A binder for this site on a bacterial IS630 family transposase has an awkward surface to cover. Greasy side chains from strands, helices and loops lie close to polar and charged groups, and each kind of chemistry asks for a different partner. The design starts as a 66-residue minibinder with two helices.

Target sequence: MLVLFQDEARFGRMSDPARCWVPYPVRPVVELALVREFRYFYAAIGPQEGTLDWMVFDSMKTEEMSRFLIQVSKAHPDNHVVMILDGASSHRALALHVPENVSLLRLPPYSPELNPVEILWHELREKHCSNRVFETLAAVQAEVEVGMRAMARNSNAVARLSAWDWILYGIVMNAT

Starting binder: MSRRGRGETRKQRRRRLRFIRGLKILIPEVQKILAALAAAGDDIAEYNLQAEVLQIFKSWYEEATQ

Folding the sequences together gives this model.
């Protein structure tokens, strides 16, 4: 059995649109359009193995979630995958395709605090997006993909997001 | 005193405590799901799946609190 935490995040051309500084009488219609355009990253993290599965899409609909679940299923053919979802997740549609080796565990709306994917989003935004305005959505996607590829190639870094490699493999010494 | 200490940084301690706090919430929620499945008695496969998830979460909790 493989336990994965799942989440989605959107990335726009502007990292902090609420803090856009423009001359007062000018309404930045272009800036408003920039805020409304996004790329949607899907990720699933297995803390124990340091697994990171990810995809990027132009939208966040049931079809995109089904495509993501299929990719995760194919990446782990010898495991039954339990995907942990926040109960606030929109993945309840009847059209959702769930592969035979995947089960969804939908918990009550709770806590980004355990979810290593939330920590991943925070670190990606800080390292790759902070205080930047990108010329295109393709530039945003390319920058975030650099971070995602680097993380996915390093299972210890992935496990470290939940302190898994540090806590569970005995990096921490006895407390007494 | 040959016993292992944690020897952890402030950042490592914060992540460990966050992980423990999350498990303190997840474990009771899975236990509620198991109780409901046991009361219904009609989905043994789902019960066994949730029981295995509970054991994984309990194992993680024990490691994180050592």

All structures and binding outcomes here are computed predictions, and none has been measured. Each variant makes one replacement in the incumbent, the best design so far, and is compared with it.

## R21L

Binder R21, in the first helix, has no stable contact with the target. Does R21L strengthen, weaken or preserve predicted binding?

It weakens it, by this estimate, and the starting design stays. The variant cannot be placed reliably on the target. Contacts don't explain the loss, though a leucine here may simply be left exposed to water.

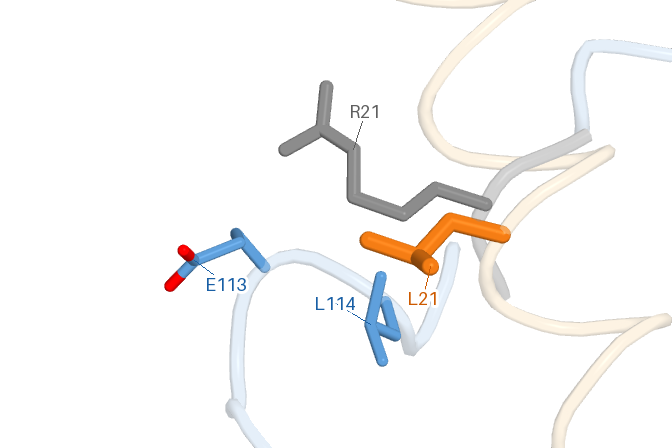
R21L near target E113 and L114, with the old side chain in gray, the new one in orange and target residues in blue. Dashes in these pictures mark polar contacts in a single prediction; the text follows the consensus of the predictions, so the two can differ.

## R18M

Binder R18, also in the first helix, rests against target E113. Is predicted binding lost with R18M?

Yes, it declines, and arginine stays. The modelled complex becomes too uncertain to read. Methionine is long and flexible but neutral, so the likely cost is the positive charge beside an acidic neighbor.

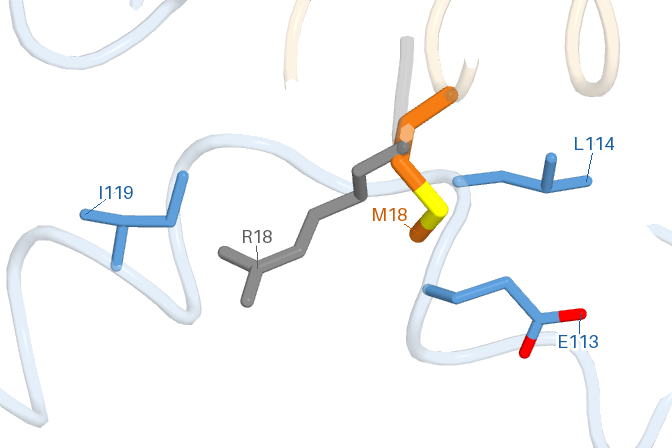
R18M with target E113, L114 and I119.

## A64I

Near the end of the second helix, binder A64 only grazes target L168. Which way does A64I shift predicted affinity?

Downward; affinity likely drops, so the replacement is discarded. No dependable binding arrangement emerges. A branched side chain might crowd this spot or unsettle the helix end, but there are no contacts to confirm either idea.

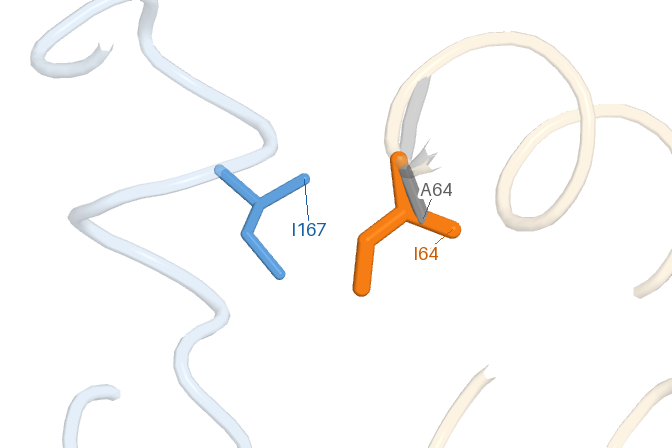
A64I, overlaid on the earlier design's pose, near target I167.

## F57K

Binder F57, in the second helix, leans on I84 in a target strand. True or false: F57K strengthens predicted binding.

False; it gets far weaker, and phenylalanine stays. The variant finds no convincing position on the target. Lysine would bring a charge onto a hydrocarbon surface, probably giving up water with nothing to compensate.

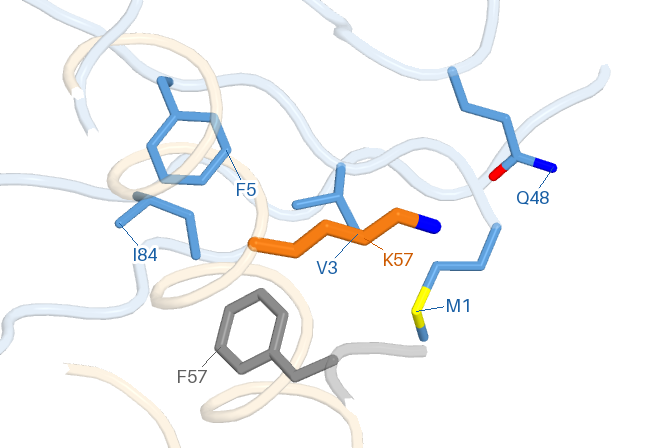
F57K, overlaid on the earlier design's pose, with target M1, V3, F5, Q48 and I84.

## K11R

Binder K11, in the first helix, just brushes target E123. What is your best estimate for K11R: stronger, weaker or similar binding?

Similar, by this estimate, so the incumbent stands. Arginine does form a salt bridge with target E123. An exposed ion pair competes with water, which may be why it earns so little.

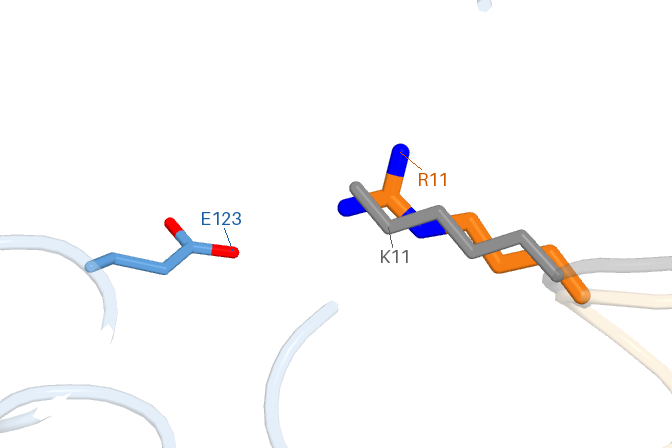
K11R beside target E123.

## R4I

Binder R4 sits in the opening loop, without a lasting target contact. Does R4I cost any predicted binding?

No, it's essentially preserved, and the replacement is not kept. Isoleucine finds no regular partner either. A side chain that stays unengaged presumably has little to gain or lose.

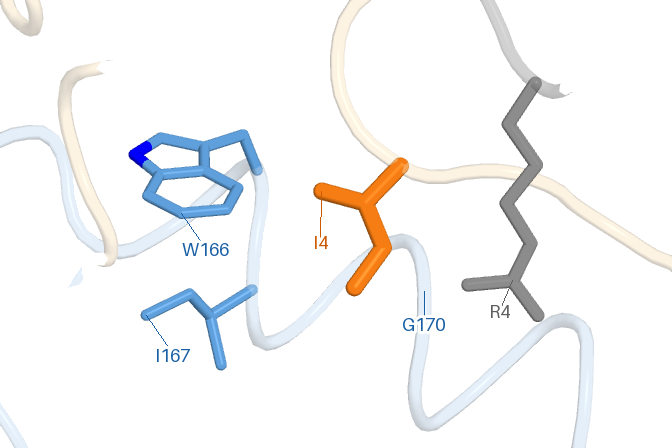
R4I near target W166, I167 and G170, with the old binder overlaid on the new pose.

## E63V

Binder E63, late in the second helix, makes glancing contact with target I167 and L168. In which direction does E63V move predicted affinity?

Upward; affinity likely rises, and this variant becomes the incumbent. Valine nestles against target I167 and I171. Elsewhere, binder E8 gains a hydrogen bond to target W166, and binder R18 reaches target I119. Swapping a carboxylate for a compact hydrocarbon plausibly suits this greasy target helix.

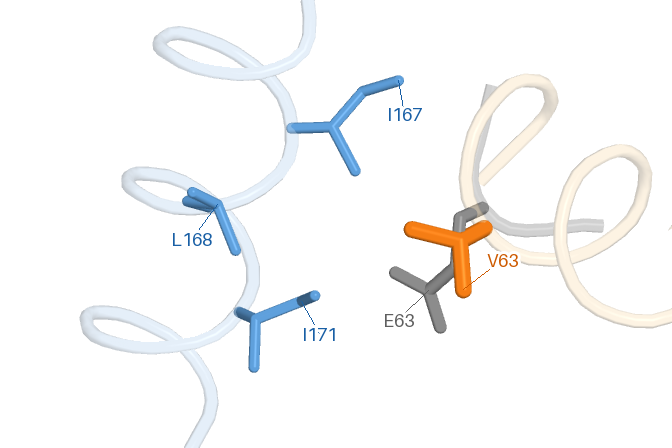
E63V with target I167, L168 and I171.

## R18K

In the new incumbent, binder R18 touches target E113, L114 and I119 and hydrogen-bonds to the E113 backbone. True or false: R18K improves predicted binding.

False; it is essentially unchanged, and arginine stays. Lysine retains only the contact with target L114. Since methionine fared worse in the earlier background, positive charge may matter more here than arginine's particular contacts.

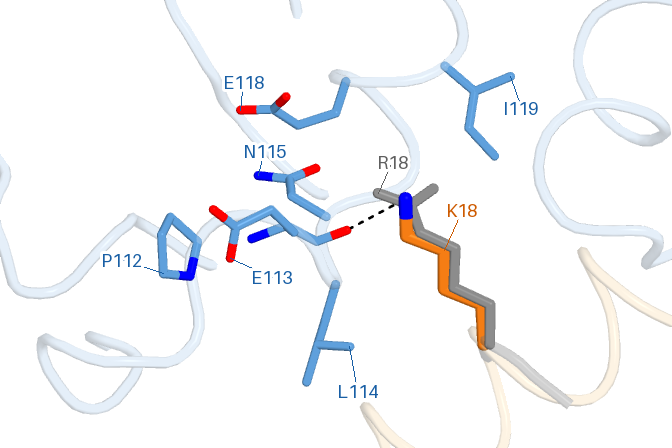
R18K with target P112, E113, L114, N115, E118 and I119.

## F19E

From the first helix, binder F19 presses against target F5, P47, S162 and W164. Would you expect F19E to strengthen, weaken or preserve binding?

It weakens it greatly, by this estimate, and is rejected. The prediction no longer settles on a trustworthy complex. Glutamate removes a large ring and puts a charge in a largely nonpolar pocket, and both probably hurt.

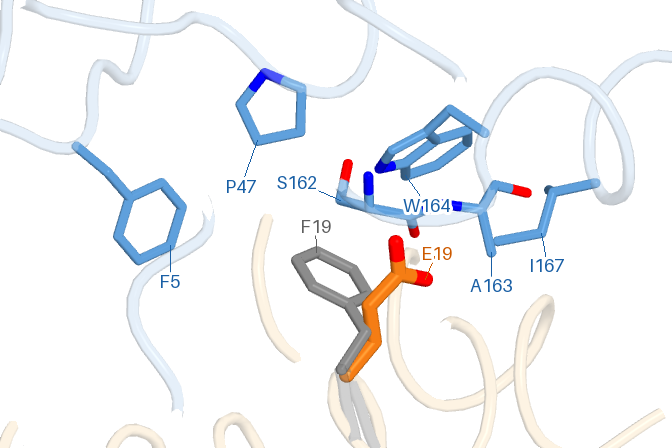
F19E, overlaid on the earlier design's pose, with target F5, P47, S162, A163, W164 and I167.

## K11R with V63 present

Binder K11 still makes only faint contact with target E123. Is predicted binding lost with K11R in this background?

No, it's preserved, and lysine stays. The salt bridge to target E123 appears again, and again brings no clear benefit. A new contact need not mean a better design.

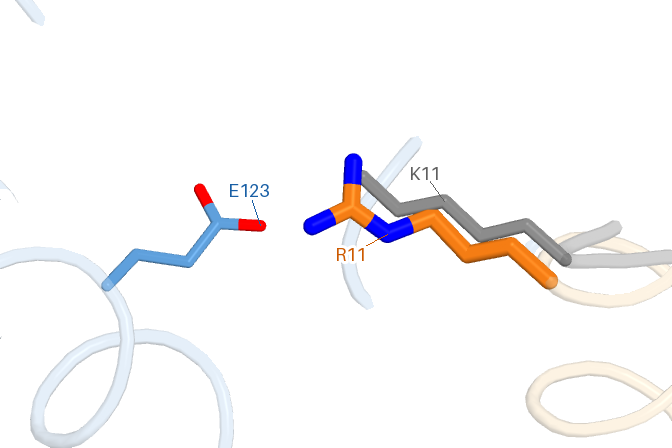
K11R and target E123, in the binder carrying V63.

## G22L

Binder G22, in the first helix, scarcely reaches target L114. Predict the direction in which G22L shifts affinity.

Upward; affinity likely rises, and L22 joins V63 in the incumbent. Leucine meets target F5, Y110, L114 and P116. Binder W60 gains contact with target I167 but loses a hydrogen bond to target Q48, while binder F19 lets go of target P47. Leucine probably fills a hollow that glycine left empty, and it also favors a helix more than glycine does.

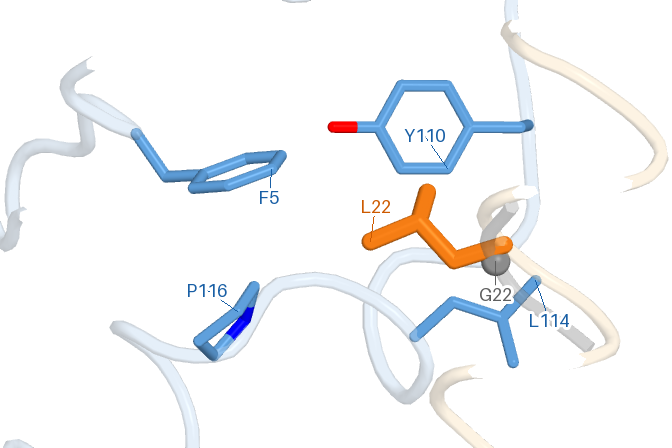
G22L with target F5, Y110, L114 and P116.

## Q50W

Binder Q50, in the second helix, lightly touches L105 on a target strand. True or false: Q50W strengthens predicted binding.

True, it improves, and W50 is carried forward. Tryptophan lies across target V82, S103 and L105. Binder I25 also picks up target P108, although binder L22 loses target Y110 and binder W60 loses target I167. The broad ring likely covers nonpolar strand surface that glutamine could not.

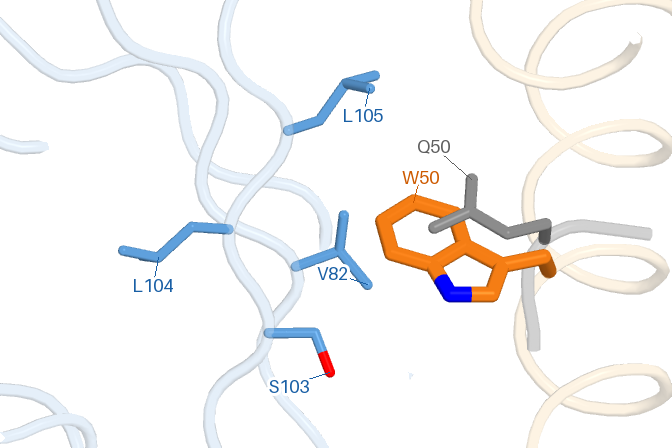
Q50W with target V82, S103, L104 and L105.

## R6Q

Binder R6, in the opening loop, has no consistent partner on the target. By your estimate, does R6Q strengthen, weaken or preserve binding?

It preserves it, in this prediction, and the incumbent is unchanged. Glutamine is just as unattached, though binder R4 now touches target W166. The charge at position 6 seems dispensable.

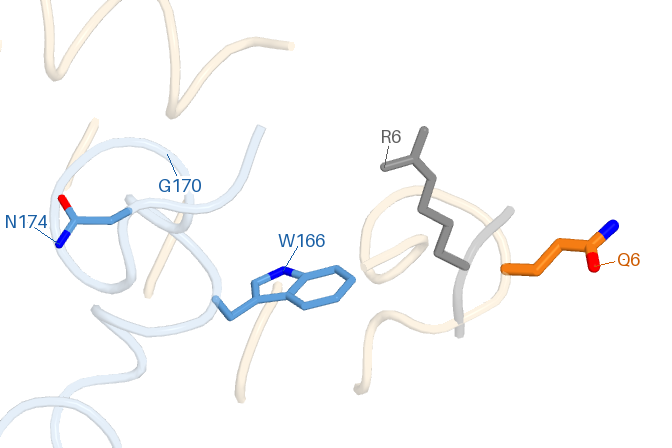
R6Q near target W166, G170 and N174.

## F57Y

Binder F57 now sits against target V3 and L105. Is predicted binding lost with F57Y?

Yes, it declines sharply, and phenylalanine stays. Tyrosine keeps target V3 but loses L105, and binder R3 leaves target W166. The only addition is a hydroxyl, which may lack both room and a hydrogen-bonding partner. Together with the lysine result, this suggests a site that tolerates polar groups poorly.

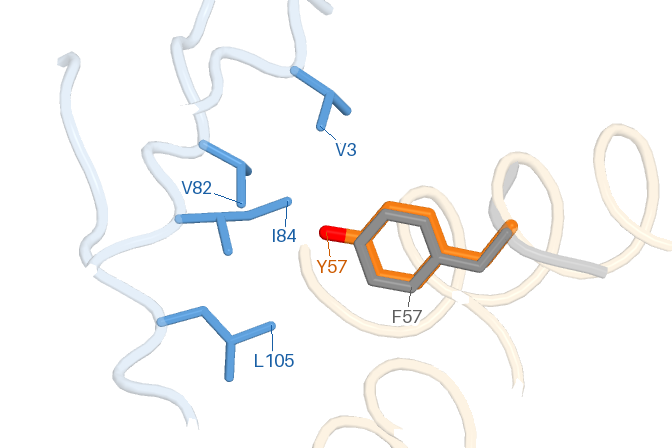
F57Y with target V3, V82, I84 and L105.

## L49D

Binder L49, in the second helix, contacts target M1 and H80. Which way should L49D shift affinity?

Downward; affinity likely drops, so leucine is retained. Aspartate touches the same two residues. Elsewhere, binder E29 loses target P108, while binder L26 and F57 gain target L105 and I84 respectively, and binder R18 hydrogen-bonds to the target E113 backbone. Despite those additions, a short, charged side chain is probably a poorer cover for methionine, and aspartate tends to weaken helices.

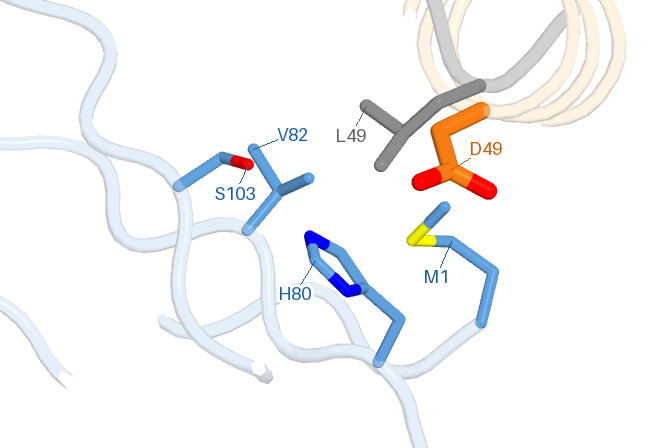
L49D with target M1, H80, V82 and S103.

## F19V

At this stage, binder F19 is in contact with target F5, W164 and I167. True or false: F19V strengthens predicted binding.

False; it gets weaker, and the ring stays. Valine reaches only target W164. Binder F57 gains target I84, and binder R3 loses target W166. Valine is less damaging than glutamate was in an earlier background, suggesting that this pocket needs both nonpolar character and bulk.

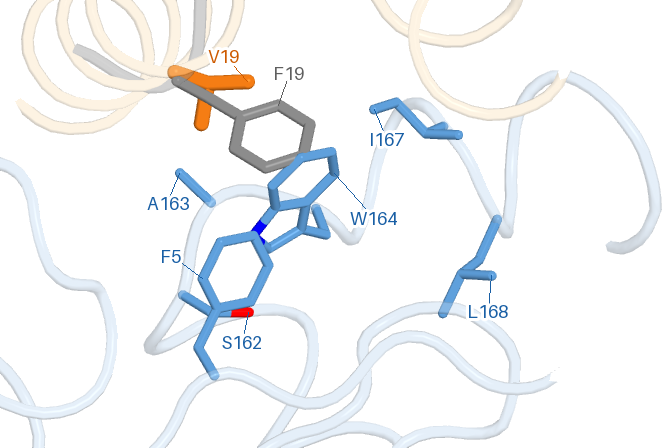
F19V with target F5, S162, A163, W164, I167 and L168.

## L22V

Binder L22 fits among target F5, L107, L114 and P116. What is your estimate for L22V: is binding strengthened, weakened or preserved?

Weakened, by this estimate, so leucine remains. Valine holds target F5 and L114 but misses the other two. Binder W60 slips from target F5 and Q48 and binder E29 from target P108, and new contacts by binder Q12, L26 and F57 don't make up for it. Like glycine, valine seems too small to fill the hollow.

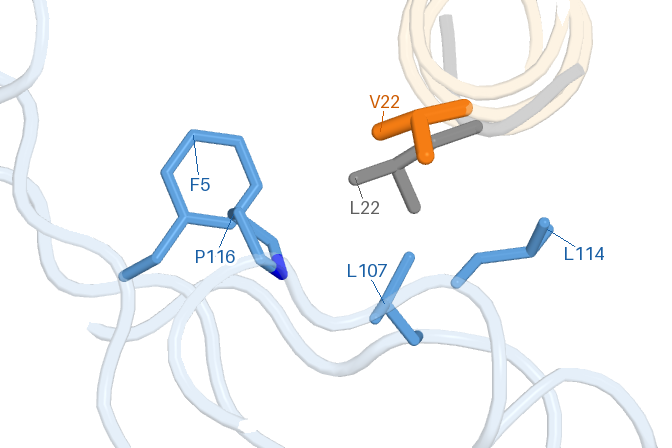
L22V with target F5, L107, L114 and P116.

## E29I

Binder E29, in the first helix, lies against P108 in a target loop. Is predicted binding lost with E29I?

Yes, it declines, and glutamate stays. Isoleucine still touches target P108. Binder L26 trades target F5 for L105, and binder R3 loses target W166. The local contact doesn't explain the result, though the branched side chain may nudge the helix out of position.

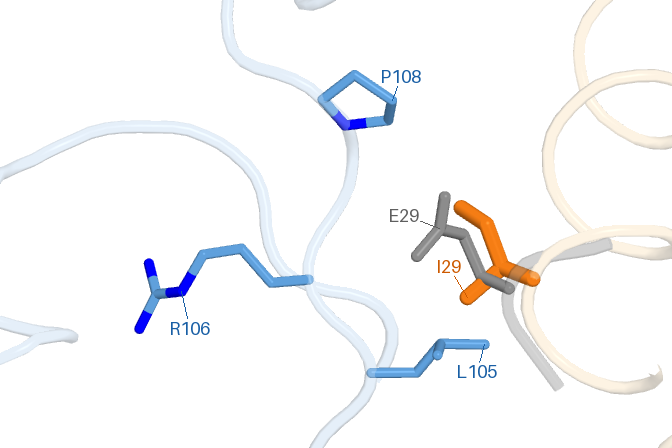
E29I with target L105, R106 and P108.

## What the target asks of a binder

The best design carries E63V, G22L and Q50W. Its modelled interface is confident, and it is predicted to bind far better than the start.

Final binder: MSRRGRGETRKQRRRRLRFIRLLKILIPEVQKILAALAAAGDDIAEYNLWAEVLQIFKSWYEVATQ

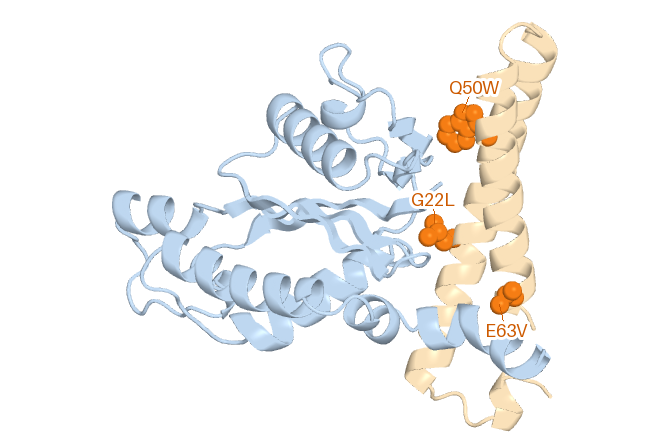
The final complex, with the target in pale blue, the binder in pale orange and side chains that differ from the start as orange spheres.

The predictions favor broad nonpolar coverage from both helices. On the first, binder position 19 needs a large ring against target F5, W164 and I167, and position 22 needs leucine's reach toward target F5, L107, L114 and P116. A positive side chain seems to suit position 18, near target E113.

On the second helix, the predictions favor leucine at 49 against target M1, tryptophan at 50 across the target strands, phenylalanine at 57 against target V3 and L105, and valine at 63, which ends up beside target L168. Binder L26 and W60 also make extensive contacts, though neither is tested by replacement.

The predictions argue against the charges tried at binder positions 19, 49 and 57, a hydroxyl at 57, and smaller side chains at 19 and 22. Changes at 4, 6 and 11 make little computed difference. Extra grease is no general remedy either, since it fares worse at 18, 21, 29 and 64. It is favored where a side chain barely reaches a nonpolar patch and the replacement can fit against it.